Q: What chemical problem does this site pose for a binder?

A: The target is a DUF488 domain-containing protein from Sulfobacillus, possibly a single domain of it. The site is rich in arginines, many on loops, mixed with a few polar, aromatic and aliphatic side chains. A binder has to accommodate these long, flexible, charged groups in competition with water. All structures and outcomes here are computed, and none is measured.

Q: The target sequence is: MIIDIYQGRLLDPSPEPKVRRILVDRLWPRGIAKNHPAIHQWMPDVAPSAALRQWYHQNRAEYAIFRDRYRRELADNPAWEILRQIAETTPIMLLTYSRNLEASHVPILRASLNEALTQR

The starting design, a 67-residue minibinder, is: SSKEEEDRREMIKAIKDFLEIVRDLKEAIANGAPKSEIEHLREQLIDSKYFLIYDFGLTEFVEEVLQ

Computed backbone of the complex, before any changes:
């Protein structure tokens, strides 16, 4: 049985009780209080780099390239290891403020976690 | 519809955020804020700019404000 890794926009409801809601955007969204109950933990260092985000802004059709570059960033990222360790023991929901969840980095991060957890 | 009203509210917030970021960046530069603060604001500006352009089609608005 795989521990469930969920994804959503910031204010989407939790799919089950006791899910840890983790914001994985580099920047904190304006107008959202730091103690907002929808956000249990903020992990900005797992998000794509500023350079990669800027490149993707200008290359929105190239999701596959964005995915490959982001996965390479994760490979040597200490924040990735921390997130993976959390996901090993706790159901989590990866959150983004991005309006288009499916075009964001979040599905890539979720897929990478699922791969890591099933490979032991 | 409720969906159209939500989209409108998101657009209005996005425009407001963009204009606030532009103002904050101008003030930070004028006041000689630390380089890290200016760089953070520039990151916010870039993300906000492209959010308006790609999600709401507001290219000309963004260009006029940043002119």

How do they meet?

A: The binder's first helix faces target Arg9, Arg30, Tyr97 and Arg99. Its second runs past target Leu27, Arg53, Gln54, His57, Gln58 and Arg60, and also reaches Arg30 and Arg99. Each variant is built on the incumbent, the best design so far, and compared with it.

Q: Does D7Q reduce how well the binder holds onto the target?

A: Yes, the predicted hold is reduced. Binder Asp7, on the first helix, forms a salt bridge with target Arg99, whereas neutral glutamine finds no steady partner. Binder Glu10 also loses its bridge to target Arg9, and binder Asp55 and Phe56 come away from Arg99. The charge may help organize this whole corner.

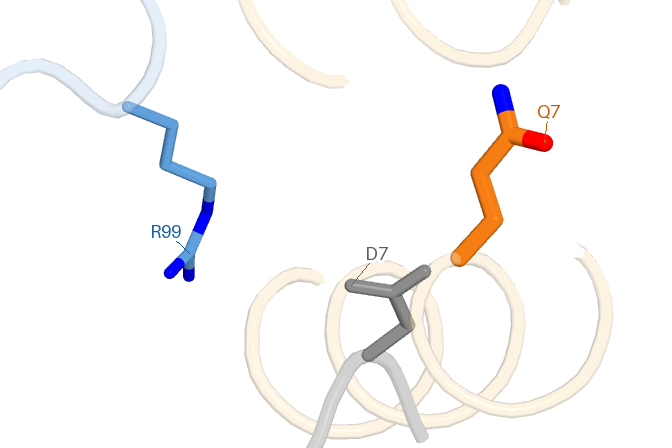
D7Q beside target Arg99, with the old side chain gray, the new one orange and target residues blue. Only one of the repeated predictions is pictured each time, with dashes for its possible hydrogen bonds; the description keeps to bonds found in a majority of the models.

Q: What happens to affinity when A33S is introduced?

A: Predicted affinity holds steady. Binder position 33 lies in a loop, and neither alanine nor serine makes lasting contact with the target. The starting design remains the incumbent.

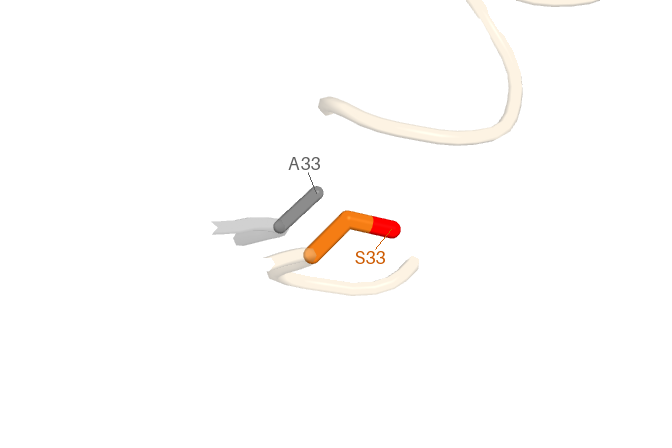
A33S, with no target residue near enough to be drawn.

Q: Is I21E an upgrade over the incumbent?

A: No, it is a predicted downgrade. Binder Ile21, on the first helix, rests against target Arg30, and with glutamate the complex has no reliable placement. An acid near arginine sounds attractive, but this spot may need a nonpolar surface, especially with binder Glu20 and Asp24 already close by.

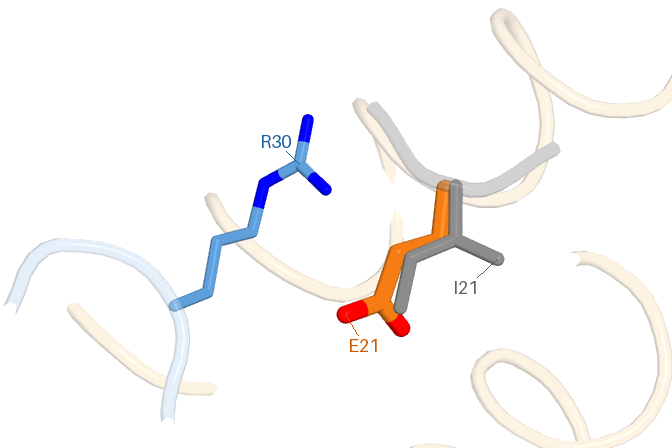
I21E next to target Arg30.

Q: Would E6K together with F51K disrupt binding?

A: No, the pair enhances predicted binding, and this variant becomes the incumbent. Binder position 6, on the first helix, has no steady target contact before or after. On the second helix, Phe51 lies against target Arg99, while Lys51 only grazes Arg99 and Tyr97. These contacts do not explain the gain, and neither mutation can be credited alone.

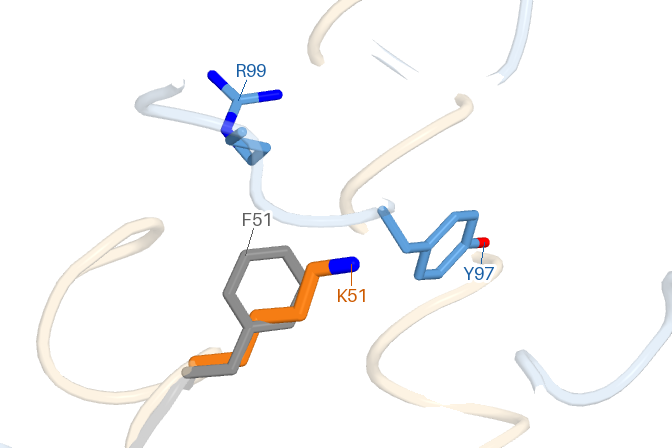
F51K with target Tyr97 and Arg99.

Q: Do E10Y and D55Q together make the binder stick better?

A: No, predicted binding is far worse. Binder Glu10, on the first helix, bridges to target Arg9 and Arg99, but tyrosine merely leans on Arg99. Binder Asp55, on the second, touches and pairs with Arg99, and glutamine loses that contact. Hydrogen bonds to target Tyr97, His57 and Gln58 also vanish, although binder Tyr50 and Tyr54 settle against Gln58. Removing both acids is a plausible cause, with their shares unknown.

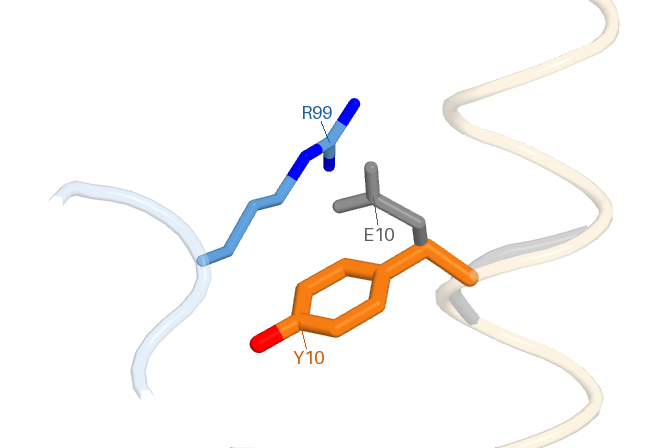
E10Y near target Arg99, with the old binder superimposed on the new pose.

Q: Does D55A alone loosen the hold?

A: Yes, the modelled hold is greatly reduced. Alanine cannot supply the salt bridge that binder Asp55 makes with target Arg99, and no dependable pose emerges. This isolates position 55 and suggests that the aspartate matters in its own right.

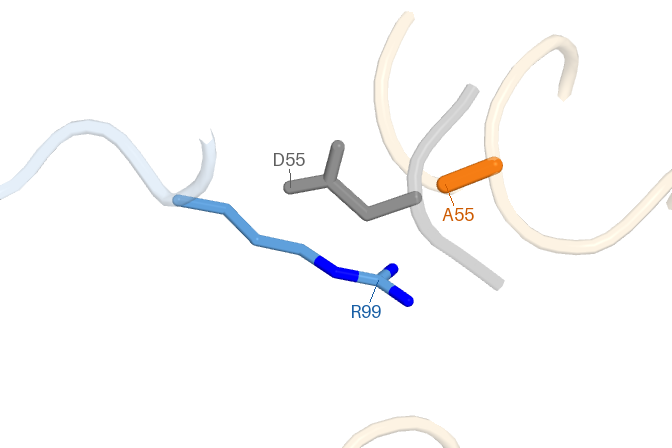
D55A beside target Arg99.

Q: What does E20R do to affinity?

A: Predicted affinity falls sharply. Binder Glu20, on the first helix, pairs with target Arg30, and the arginine variant cannot be placed with confidence. Reversing the charge probably turns attraction into repulsion.

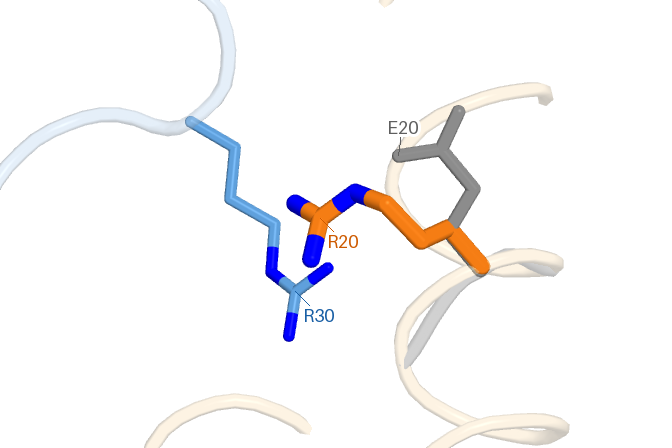
E20R near target Arg30, with the variant overlaid on the earlier design's pose.

Q: Is E10D combined with E20Q an upgrade?

A: No, it is a large predicted downgrade, with no trustworthy pose. Aspartate keeps the charge of binder Glu10 but shortens its reach toward target Arg9 and Arg99. Glutamine keeps the length of binder Glu20 but drops the charge that pairs with target Arg30. Either or both could be responsible.

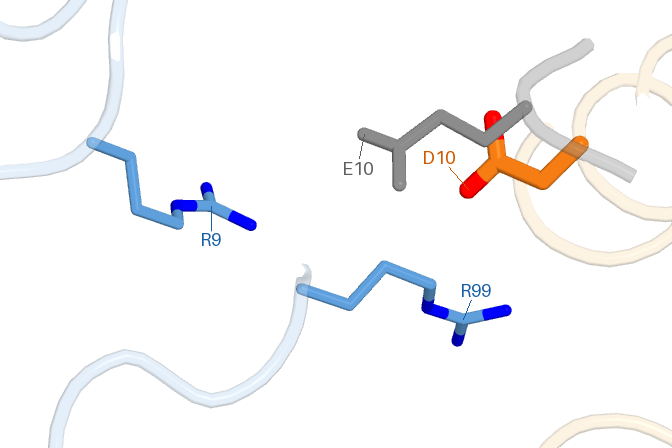
E10D with target Arg9 and Arg99.

Q: Would E43Q disrupt binding?

A: No, predicted binding looks undisturbed, and the incumbent stays. Binder Glu43, on the second helix, lies against target Leu27, Ala50 and Arg53 and forms a salt bridge with Arg53. Glutamine only brushes them. Binder Gln44 also leaves Leu27, and binder Tyr50 loses its hydrogen bond to target Gln58. The bridge seems dispensable, perhaps because binder Asp47 also pairs with Arg53.

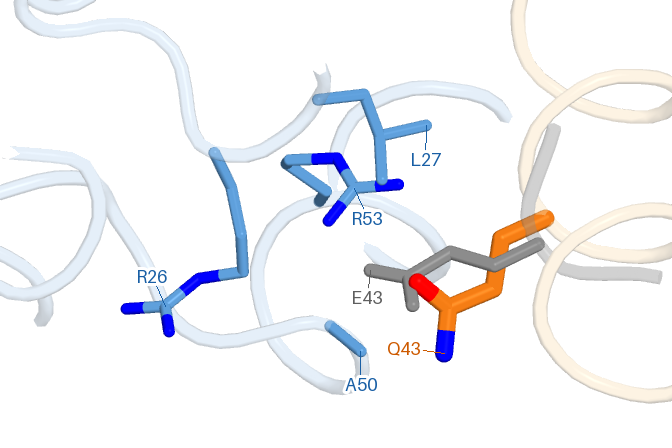
E43Q among target Arg26, Leu27, Ala50 and Arg53.

Q: Does Y54N make the binder stick better?

A: Yes, it improves predicted binding and is carried forward. At this second-helix position, asparagine does what tyrosine does, hydrogen bonding to the backbone of target His57 and touching Arg60. Binder Tyr50 trades its hydrogen bond with target Gln58 for close packing, and binder Gln44 leaves target Leu27. The ring at 54 appears unnecessary, though the source of the gain is unclear.

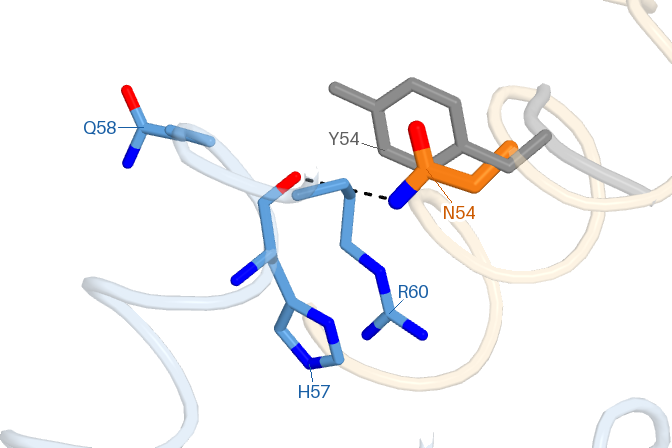
Y54N with target His57, Gln58 and Arg60.

Q: Does D24P weaken the hold?

A: Yes, the predicted hold is much weaker, and the binder's placement becomes uncertain. Binder Asp24 forms a salt bridge with target Arg30 from the first helix. Proline removes the charge and lacks the backbone NH that a helix uses for hydrogen bonding, so both effects may contribute.

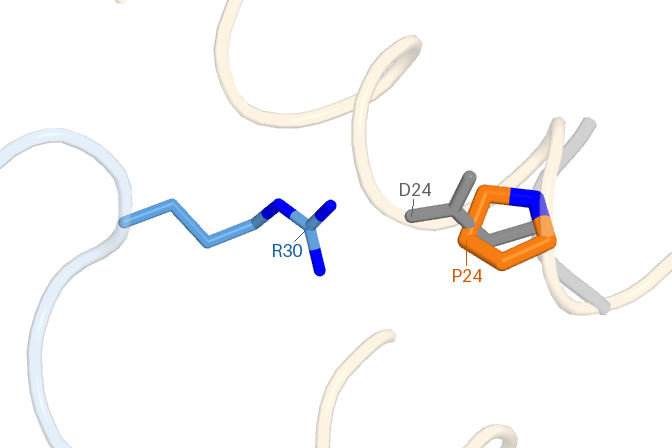
D24P near target Arg30, with the variant overlaid on the earlier design's pose.

Q: What happens to affinity with L41F and F56V together?

A: Computed affinity falls steeply. Both are on the binder's second helix. Position 41 only skims target Arg30, as leucine or phenylalanine. Phe56 lies against target Arg99, a contact that the smaller valine loses. Binder Asp55 also parts from Arg99, and binder Asp47 from target Leu27. Losing the ring at 56 is a reasonable suspect, but added bulk at 41 cannot be excluded.

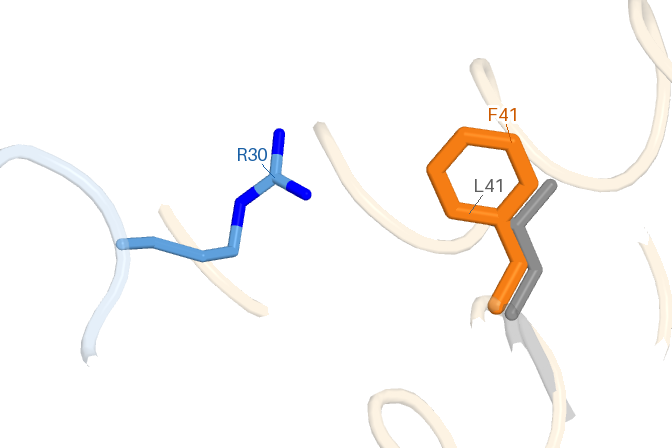
L41F beside target Arg30.

Q: Is D24G with D55E an upgrade?

A: No, it is a large predicted downgrade, without a credible pose. Glycine removes binder Asp24's bridge to target Arg30 and tends to destabilize helices. Glutamate lengthens binder Asp55, which in this incumbent rests against target Arg99. The pair cannot tell us whether glutamate alone would be tolerated.

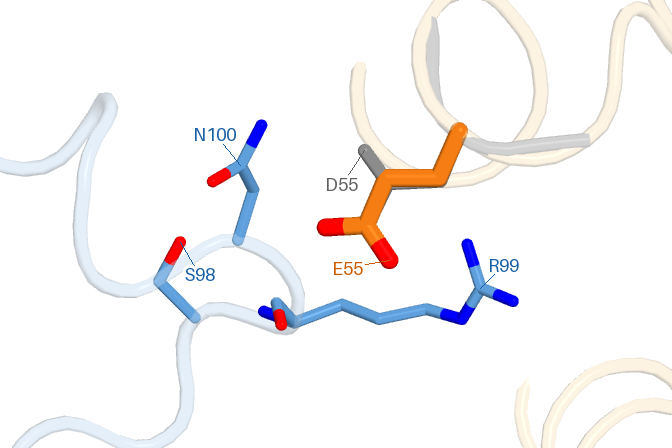
D55E with target Ser98, Arg99 and Asn100, the variant overlaid on the earlier design's pose.

Q: Would D47Y disrupt binding?

A: Yes, predicted binding is severely disrupted. Binder Asp47, midway along the second helix, touches target Leu27, bridges to Arg53 and hydrogen bonds to His57. With tyrosine, no convincing pose is found. A large neutral ring probably cannot replace a compact acid in this polar network.

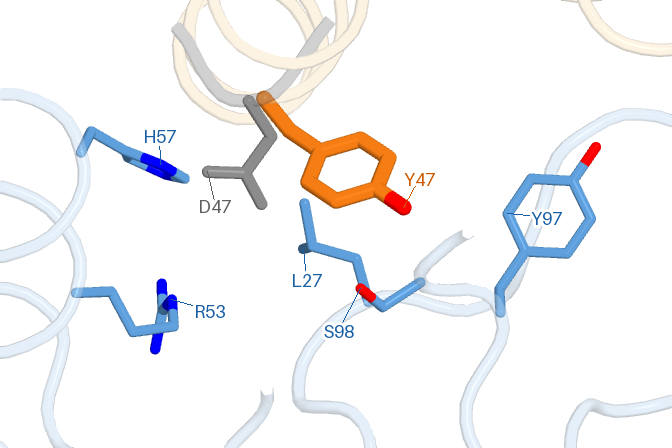
D47Y amid target Leu27, Arg53, His57, Tyr97 and Ser98.

Q: Does D24E make the binder stick better?

A: No, predicted binding stays roughly where it is, and Asp24 is retained. Glutamate preserves the salt bridge to target Arg30. Set beside the proline and glycine variants, this suggests that an acid of either length works on an intact helix.

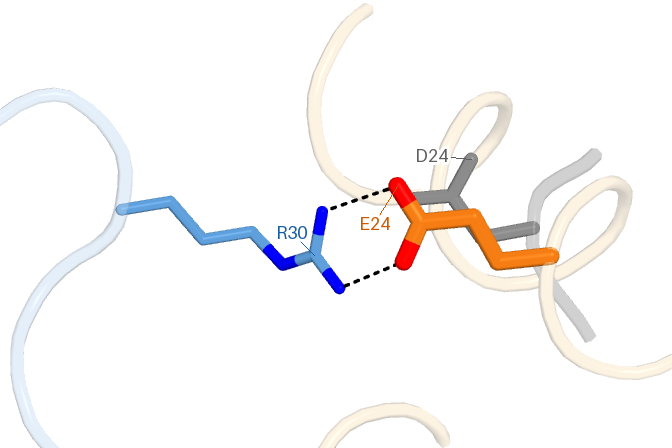
D24E next to target Arg30.

Q: Does D7E reduce the hold?

A: No, the predicted hold is essentially unaffected, and Asp7 stays. Its salt bridge to target Arg99 gives way to a glancing contact. Since glutamine fares worse here, nearby negative charge may matter more than an exact pairing.

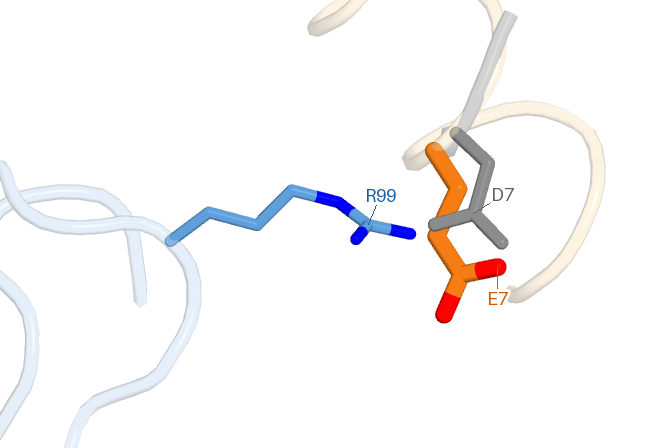
D7E beside target Arg99.

Q: What happens to affinity with Q44E?

A: Predicted affinity rises, making this variant the incumbent. Binder Gln44, on the second helix, hydrogen bonds to target Arg30, and glutamate turns that into a salt bridge. It likely helps by adding charge with almost no change in shape, so that acids from both helices engage Arg30.

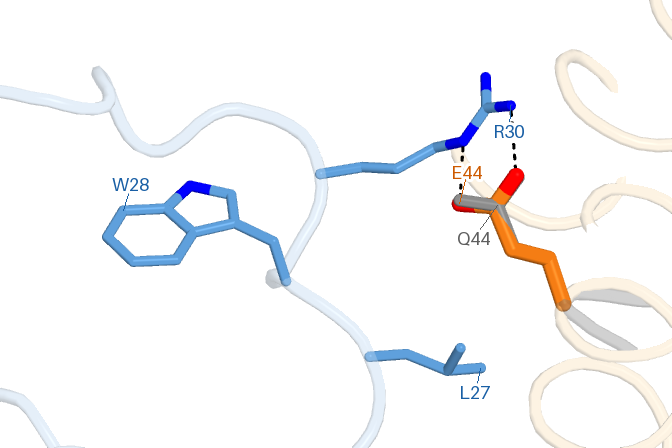
Q44E with target Leu27, Trp28 and Arg30.

Q: Is D47F an upgrade?

A: No, it is a predicted downgrade. Phenylalanine keeps contact with target Leu27 and reaches Tyr97, but gives up binder Asp47's salt bridge to Arg53 and hydrogen bond to His57. Binder Glu43 and Ile46 lose their packing with target Arg53 and Gln54, respectively, while binder Tyr50 regains its hydrogen bond to target Gln58. As with tyrosine, a ring seems a poor exchange for the polar contacts.

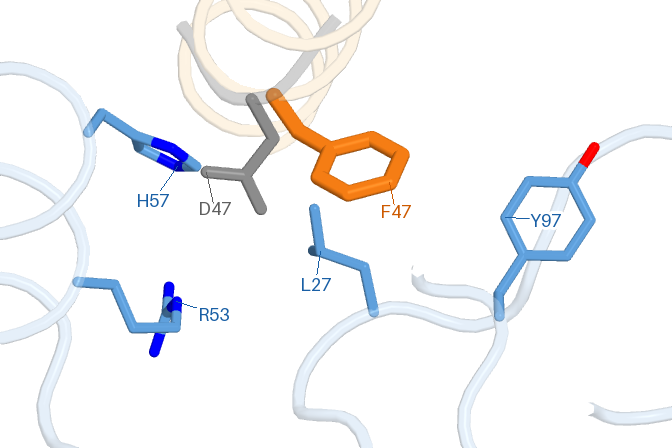
D47F with target Leu27, Arg53, His57 and Tyr97.

Q: Which design is best overall?

A: The one carrying E6K, F51K, Y54N and Q44E. It is predicted to bind far better than the starting design, with a confidently modelled interface, even though binder Lys6 sits near the like charge of target Arg9.

Its sequence is: SSKEEKDRREMIKAIKDFLEIVRDLKEAIANGAPKSEIEHLREELIDSKYKLINDFGLTEFVEEVLQ

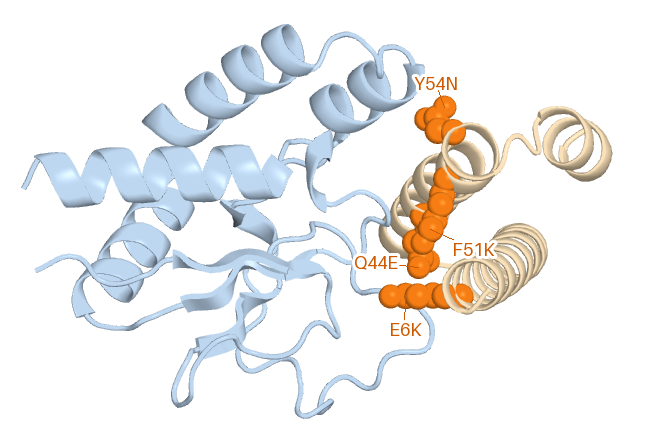
The whole final complex, with the target pale blue, the binder pale orange and side chains that differ from the start as orange spheres.

Q: What does this target want from a binder?

A: The predictions favor well-placed acids facing its arginines. Around target Arg30, they favor glutamate at binder positions 20 and 44, either acid at 24, and nonpolar isoleucine at 21. Around target Arg99, they favor an acid at 7 and aspartate at 55. Binder Glu10, which also reaches target Arg9, and Phe56 look worth keeping, though the evidence comes only from paired mutations.

Along the second helix, they favor aspartate at 47 for target Arg53 and His57, and asparagine over tyrosine at 54, while 43 accepts glutamate or glutamine. Binder Lys13, Ile46 and Tyr50 also make contacts in the best model, but no variant tests them.

The predictions argue against neutralizing 7, trimming 55 to alanine, reversing the charge at 20, breaking the helix at 24 or putting an aromatic ring at 47. Nor does every spot beside an arginine suit an acid: next to target Arg30, glutamate is favored at 44 and disfavored at 21.